A phenylalanine, flanked by an arginine and a threonine on a short helix, marks the site in question on nucleoside-triphosphatase THEP1 from Alcaligenaceae. The binder is a two-helix, 63-residue miniprotein. Every structure and binding effect here is a prediction model's educated guess, not a measurement.

Target: MNDEYTGIPAAAILHDSQDHSDELLLRFAMQLKRQGLRVHGVVQAPQTLSATGARQMGIIDLADGSRLSISQDRGAGARGCCVDPGALAEASIILRRACEQGADLVVVNRFGTLETEGGGFASDLLALMSADIPVLTVVERKYLAGWRRFTGGMAAELPPSAESLREWYASLPRECEAGLEQAGEPSIRPLS

Starting binder: SEEEYERALEALFELQRVLFKKLRKTKDKEEKKKYRELLEEVFNLRKEVIKAIHEYEARQAKQ

Predicted starting complex, target first:
């Protein structure tokens, strides 16, 4: 028996530079959205500086482009993982709504320290994967072991290129039966 | 013990794998709901096990 797709419909971009993977994720999501697919989730917002020089970080809701500030901090002795709990809660609502409504792809800006410990977006990611909704996120190499534990080794790990993302998404088993395909067109999937 | 936690974690990963396979195969709405609930329970147990492993690692690093 050959399991050319034995995993869950989830993937992480293996990231060495945050800026490029964040842009890749956004561009891929928007490309699918322009094709008419239901794409939801959150991406990293561009980092900016306040008038006082503090780093300001946020995430962007793909549904309407609105920004949620998750930022922190000034870097003066504070640790860099100071995340606004309210912003996390708002983003989690975005992900849960996508799970309830269904989606062709949900993007989650990062899988990092919080998620390796079962916090952050971990519960939302599980819900999406349990609903068989394709999920794409970004993982730094140091969190790769945590990602593998979280997914049970059943998810894909992708080099940071547009081609790898497209190939991964094209390889997913589209649920023909869920839509009760009426097409005589053999443009389906994969499968063998 | 630490070995017991590792065995539990491995078992929970395997159980997750089995549950995802069942969820992908079933079309029945009630069975899907049951498998999702079981996956949530497995996730919560894994979270506890991972936390215990992290506490052990933190004690090691405190030397």
């Amino acid at each position: 028996m050959n399991d050319e797709y034995t995993g869950i419909p989830a993937a992480a971009i293996l990231h060495d530079s945050q800026d490029h993977s964040d842009e890749l994720l956004l561009r891929f999501a928007m490309q699918l959205k322009r094709q008419g697919l239901r794409v939801h989730g959150v991406v990293q917002a561009p980092q900016t500086l306040s008038a006082t020089g503090a780093r300001q970080m946020g995430i962007i809701d793909l549904a309407d482009g609105s920004r949620l500030s998750i930022s922190q901090d000034r870097g003066a002795g504070a640790r860099g993982c100071c995340v606004d709990p309210g912003a996390l809660a708002e983003a989690s609502i975005i992900l849960r709504r996508a799970c309830e409504q269904g989606a062709d792809l949900v993007v989650v800006n990062r899988f990092g320290t919080l998620e390796t410990e079962g916090g952050g977006f971990a519960s939302d990611l599980l819900a999406l994967m349990s609903a068989d909704i394709p999920v794409l996120t970004v993982v730094e190499r140091k969190y790769l072991a945590g990602w593998r534990r979280f997914t049970g080794g059943m998810a894909a790990e992708l080099p940071p290129s547009a081609e790898s993302l497209r190939e991964w998404y094209a390889s997913l088993p589209r649920e023909c039966e869920a839509g009760l395909e009426q097409a005589g067109e053999p443009s389906i999937r994969p499968l063998s | 013990s630490e070995e017991e936690y590792e065995r539990a974690l491995e078992a929970l990963f395997e159980l997750q794998r089995v549950l995802f396979k069942k969820l992908r195969k079933t079309k029945d709405k009630e069975e899907k709901k049951k498998y999702r609930e079981l996956l949530e329970e497995v996730f919560n147990l894994r979270k506890e096990v991972i936390k215990a492993i992290h506490e052990y690692e933190a004690r090691q690093a405190k030397q």

Each mutant is built on the best design so far, the incumbent, and compared with it. Residues are the binder's unless assigned to the target.

The first mutant, F20R, R24E, E40Q and F43Y, underperforms the starting design in silico. Neither has a reliable docked position, so there are no contacts to explain the difference.

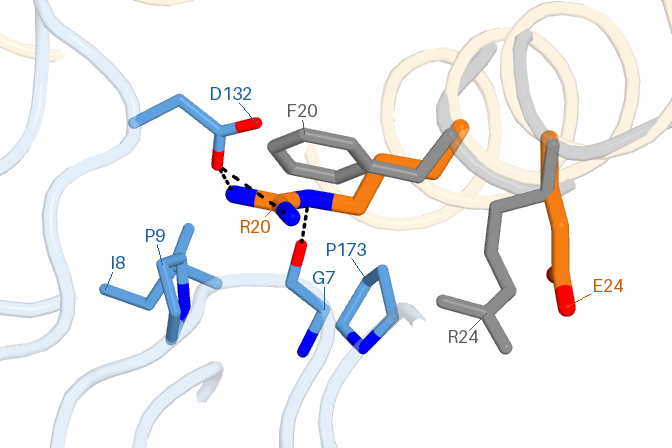
F20R and R24E near target I8, P9 and D132, with the old binder laid onto the new pose, old side chains gray, new ones orange and target residues blue. Each close-up shows one of several predicted models, with close polar atoms joined by dashes; the text goes by what most predictions agree on, which may be fewer bonds.

L9I, F13Y and Q16L together are predicted to weaken binding. All sit on helix 1, and the binder's placement remains too uncertain to say why.

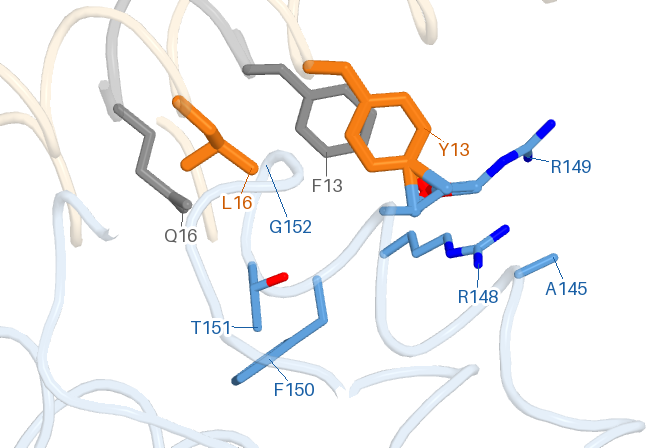
F13Y and Q16L near target R149, F150 and T151.

With F20T, K27M, L39Y and I53V, the binder is less likely to bind, by the model. These substitutions span both helices and the connecting loop, but again yield no interpretable interface.

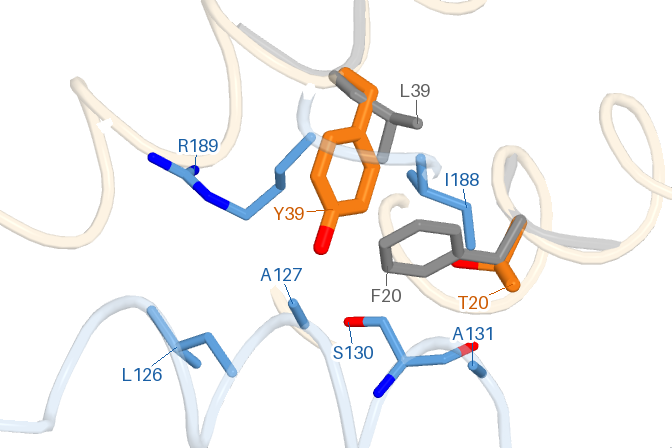
F20T and L39Y near target L126, A127 and S130, with the old binder laid onto the new pose.

F13Y, F20W, K21I and R24H are predicted to strengthen binding, and this mutant becomes the incumbent. Helix 1 now docks convincingly. W20 lies against target I8, L126, M129, S130 and T151 and hydrogen-bonds to the backbone of target F150. Tryptophan plausibly suits this largely nonpolar patch because it offers a broader ring than phenylalanine, plus an NH donor. Y13 rests on target R149, I21 meets target M154, and H24 touches target I8 while hydrogen-bonding to target D132. The credit cannot be divided among them.

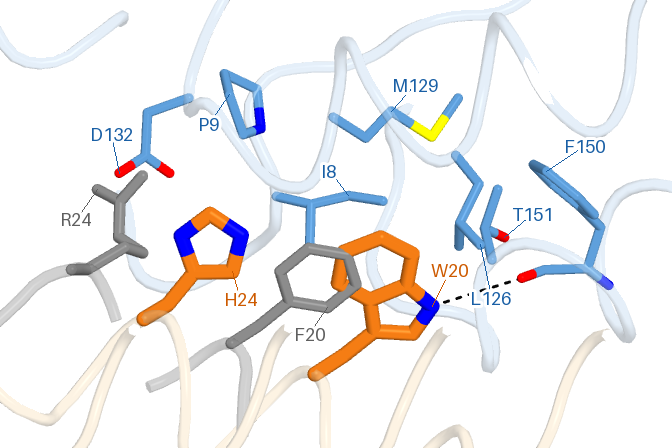
F20W and R24H with target I8, L126, M129, D132 and F150.

Combining E6N, Q16R, F43M and I50N is predicted to destabilize the complex severely, and the docking becomes unreliable. E6 has no lasting contact to lose, but the incumbent's Q16 hydrogen-bonds to the target's F150 backbone, F43 covers target G118, A122, S123, L126 and F150, and I50 touches target E117. Disturbing anchors on both helices may be too much.

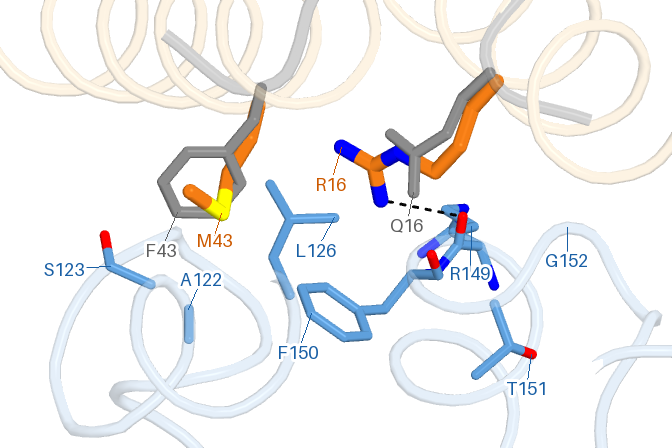
F43M and Q16R near target S123, L126, R149 and F150.

The mutant W20F, H24Y, K47Y and I50H underperforms in silico and also lacks a clear binding mode. Phenylalanine cannot donate W20's hydrogen bond, which is one possible cause. However, H24's bond to target D132 and the contacts of K47 and I50 with target G118 and E117 are also at stake.

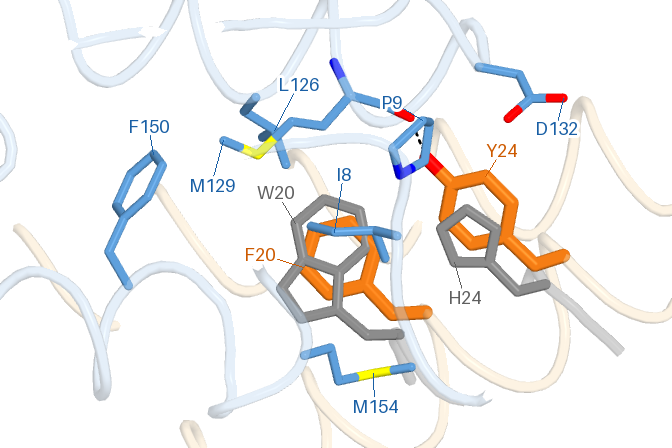
W20F and H24Y near target I8, L126, M129 and D132.

L9I, H24F, F43Q and I50N are predicted to strengthen binding greatly and are carried forward. On helix 2, greasy contacts give way to polar ones: Q43 hydrogen-bonds to target S123 and the target's G118 backbone while still touching target L126, and N50 bonds to the target's E117 backbone. Amides probably suit this exposed stretch of main chain.

On helix 1, I9 reaches target R149, and F24 lies against target I8 and D132 without the histidine's hydrogen bond. W20 shifts its hydrogen bond to target S130, and K32 loses a salt bridge to target D132. L9I and I50N each appeared in a losing mutant earlier, so context evidently matters.

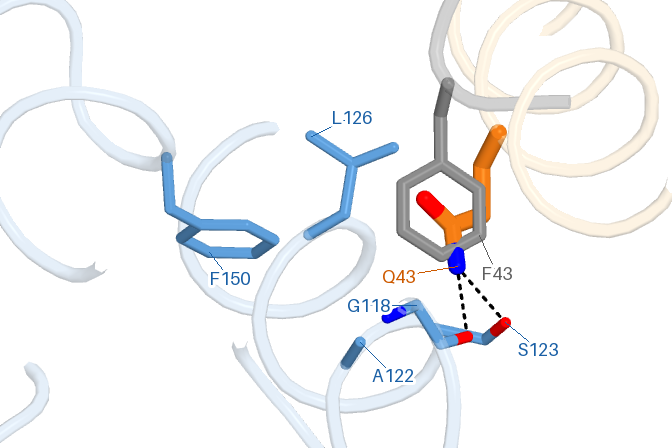
F43Q with target G118, A122, S123, L126 and F150.

L23D, F24Y, R36D and N50Q leave the binder far less likely to bind, by the model, with no dependable placement. In the incumbent, L23 leans on target S130 and R36 hydrogen-bonds to its backbone. Aspartates here shorten both side chains and put negative charge near target D132, a plausible source of repulsion.

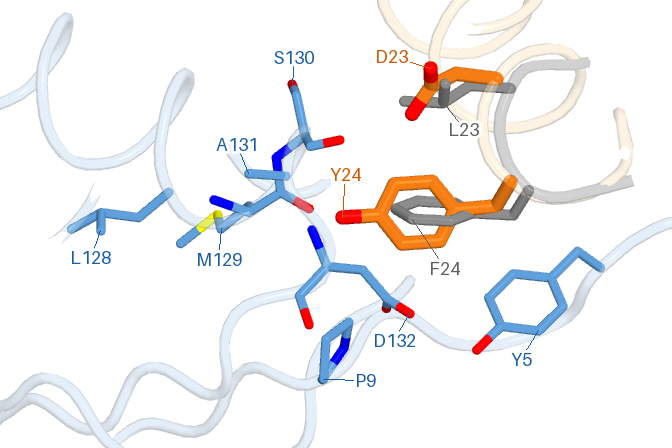
F24Y and L23D near target P9, S130 and D132, with the mutant laid onto the incumbent's pose.

A large loss of binding is predicted for I9Q, Y13L, R36M and L39F, which have no well-defined interface. The aromatic ring that lay against target R149 and F150 is gone, as is I9's contact with target R149, and methionine cannot donate R36's hydrogen bond. L39, which only grazed target L126 and S130, becomes bulkier. Any of these could contribute.

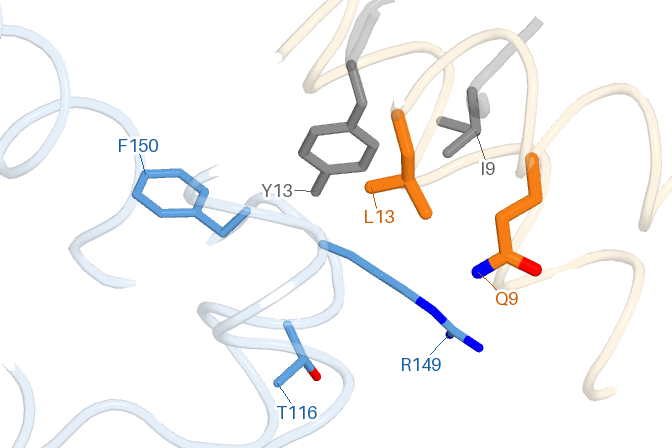
Y13L and I9Q near target T116, R149 and F150.

E10D, L15I, V42T and K62A are predicted to stabilize the complex, giving a new incumbent. Only position 10 holds a steady target contact, and the shorter aspartate keeps glutamate's salt bridge to target R149. Elsewhere, Y13 gains a hydrogen bond to the target's T116 backbone, W20 switches its bond back to target F150, and Q16 leaves target L126. A subtle reseating of helix 1 may explain the gain.

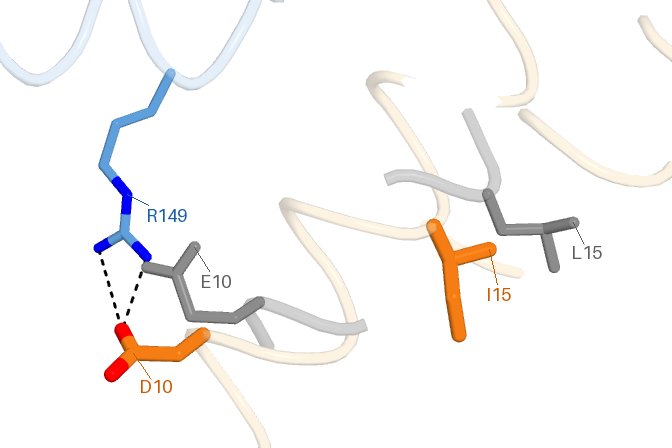
E10D and L15I, with target R149.

The mutant Q16L, K27S, N50S and H54K underperforms badly in silico and cannot be docked with confidence. Leucine cannot make Q16's hydrogen bond to the target's F150 backbone, and serine may be too short to replace N50 at target E117. H54's hydrogen bond to that glutamate is also affected, while K27 has no steady contact.

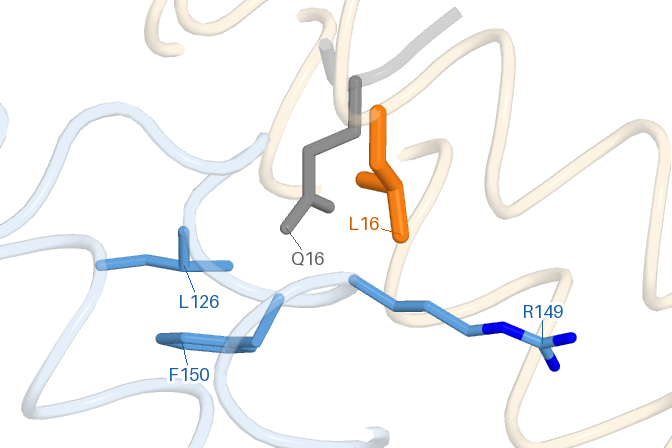
Q16L near target L126, R149 and F150.

I9Q, Q16W, R36F and Q43H are predicted to weaken binding sharply. This mutant still docks: W16 touches target L126 and bonds to the backbone of target R149 and F150, H43 keeps Q43's hydrogen-bond partners, and F36 lies on target M129 and S130. But Q9 drifts from target R149, and R36's backbone bond, D10's salt bridge, Y13's hydrogen bond and R17's contact with target G152 all vanish. The bulky rings may gain local contacts at the expense of the overall fit.

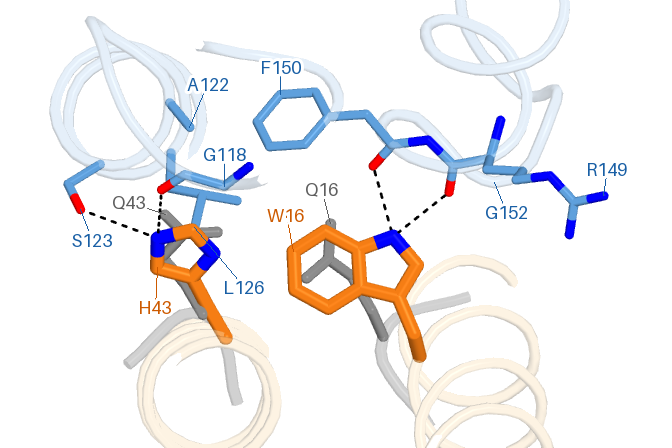
Q43H and Q16W with target G118, S123, L126, R149 and F150.

With D10P, Q43T, K47Y and N50R, the model finds binding much less likely and no convincing arrangement. Proline removes the charge paired with target R149 and tends to disrupt helices. The other substitutions rework the face of helix 2 that meets target E117, G118 and S123, where threonine probably lacks glutamine's reach.

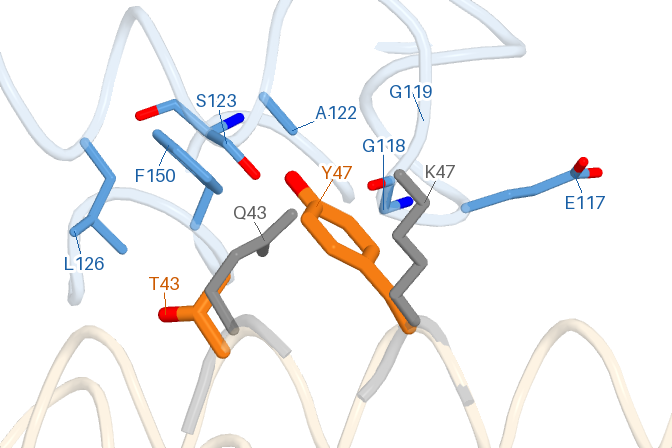
Q43T and K47Y near target E117, G118 and S123, with the mutant laid onto the incumbent's pose.

Y13Q, F24Y and E40L are predicted to destabilize the complex markedly, leaving its geometry uncertain. Y13's ring no longer covers target R149, and F24 gains a hydroxyl beside nonpolar target I8 and P9. E40 only brushed target L126. Every mutant with tyrosine at 24 has lost, though never with that substitution alone.

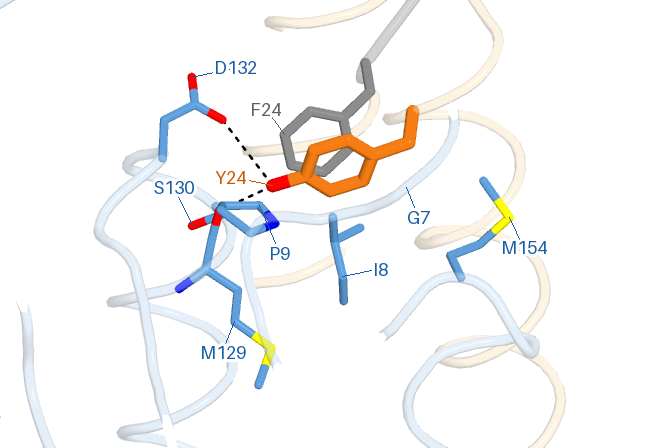
F24Y near target G7, I8, P9 and D132.

I53L, H54K and E57R outperform the incumbent in silico and are kept. K54 turns histidine's hydrogen bond with target E117 into a salt bridge, and F24 picks up target G7. Positions 53 and 57 make no steady contact before or after, although extra positive charge may suit the target glutamate. H54K lost earlier alongside Q16L and N50S, so it may help only when the other anchors are intact.

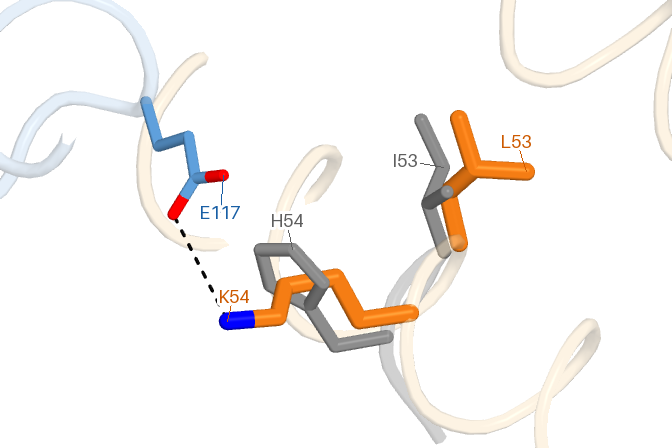
H54K and I53L, with target E117.

For I9V, I21L, E40L and R46Y, predicted binding is far weaker. V9 and L21 keep their predecessors' contacts with target R149 and M154, and L40 settles on target L126 and A127. Y46, replacing an arginine that skimmed target F150, reaches target E117 and G118 and bonds to the target's T116 backbone. Q43 loses its hydrogen bond to target S123, perhaps through crowding, but the contacts hardly explain so large a drop.

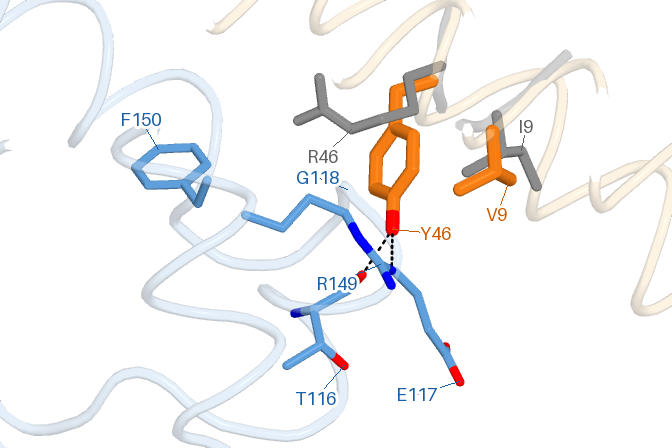
R46Y and I9V with target T116, E117, G118, R149 and F150.

The best design overall is the I53L, H54K, E57R mutant, which far outperforms the start in silico and has a confidently modelled interface: SEEEYERAIDALYEIQRVLWIKLFKTKDKEEKKKYRELLEETQNLRKEVNKALKEYRARQAAQ

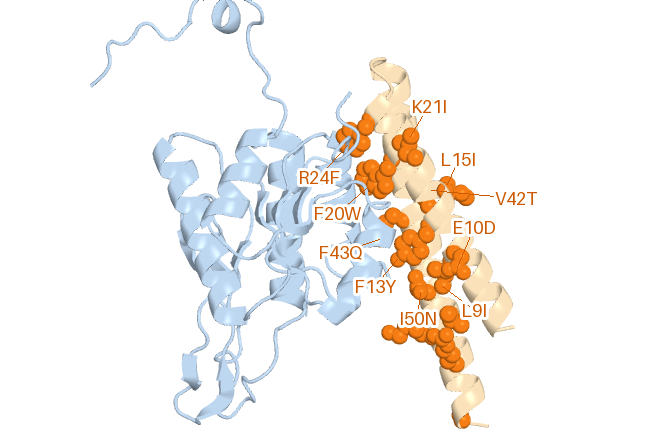
The final complex, with the target pale blue, the binder pale orange and side chains that differ from the start as orange spheres.

The predictions favor a nonpolar core on helix 1: tryptophan at 20 against target I8, L126 and M129, phenylalanine at 24 on target G7 to P9, and aliphatic I21 and L23 beside them. Around it they favor side chains that hydrogen-bond to the target's backbone, with Y13 at target T116, Q16 at target F150, R36 at target S130 and Q43 at target G118, supported by N50 beside target E117. Complementary charges close off the edge, an acid at 10 for target R149 and lysine at 54 for target E117.

They disfavor tyrosine at 24 or 47, acids at 23 and 36, replacing Q16, and extra bulk at 36 or 46, though each was tried only alongside other substitutions. In these models, new contacts tend not to pay when they cost an existing polar anchor.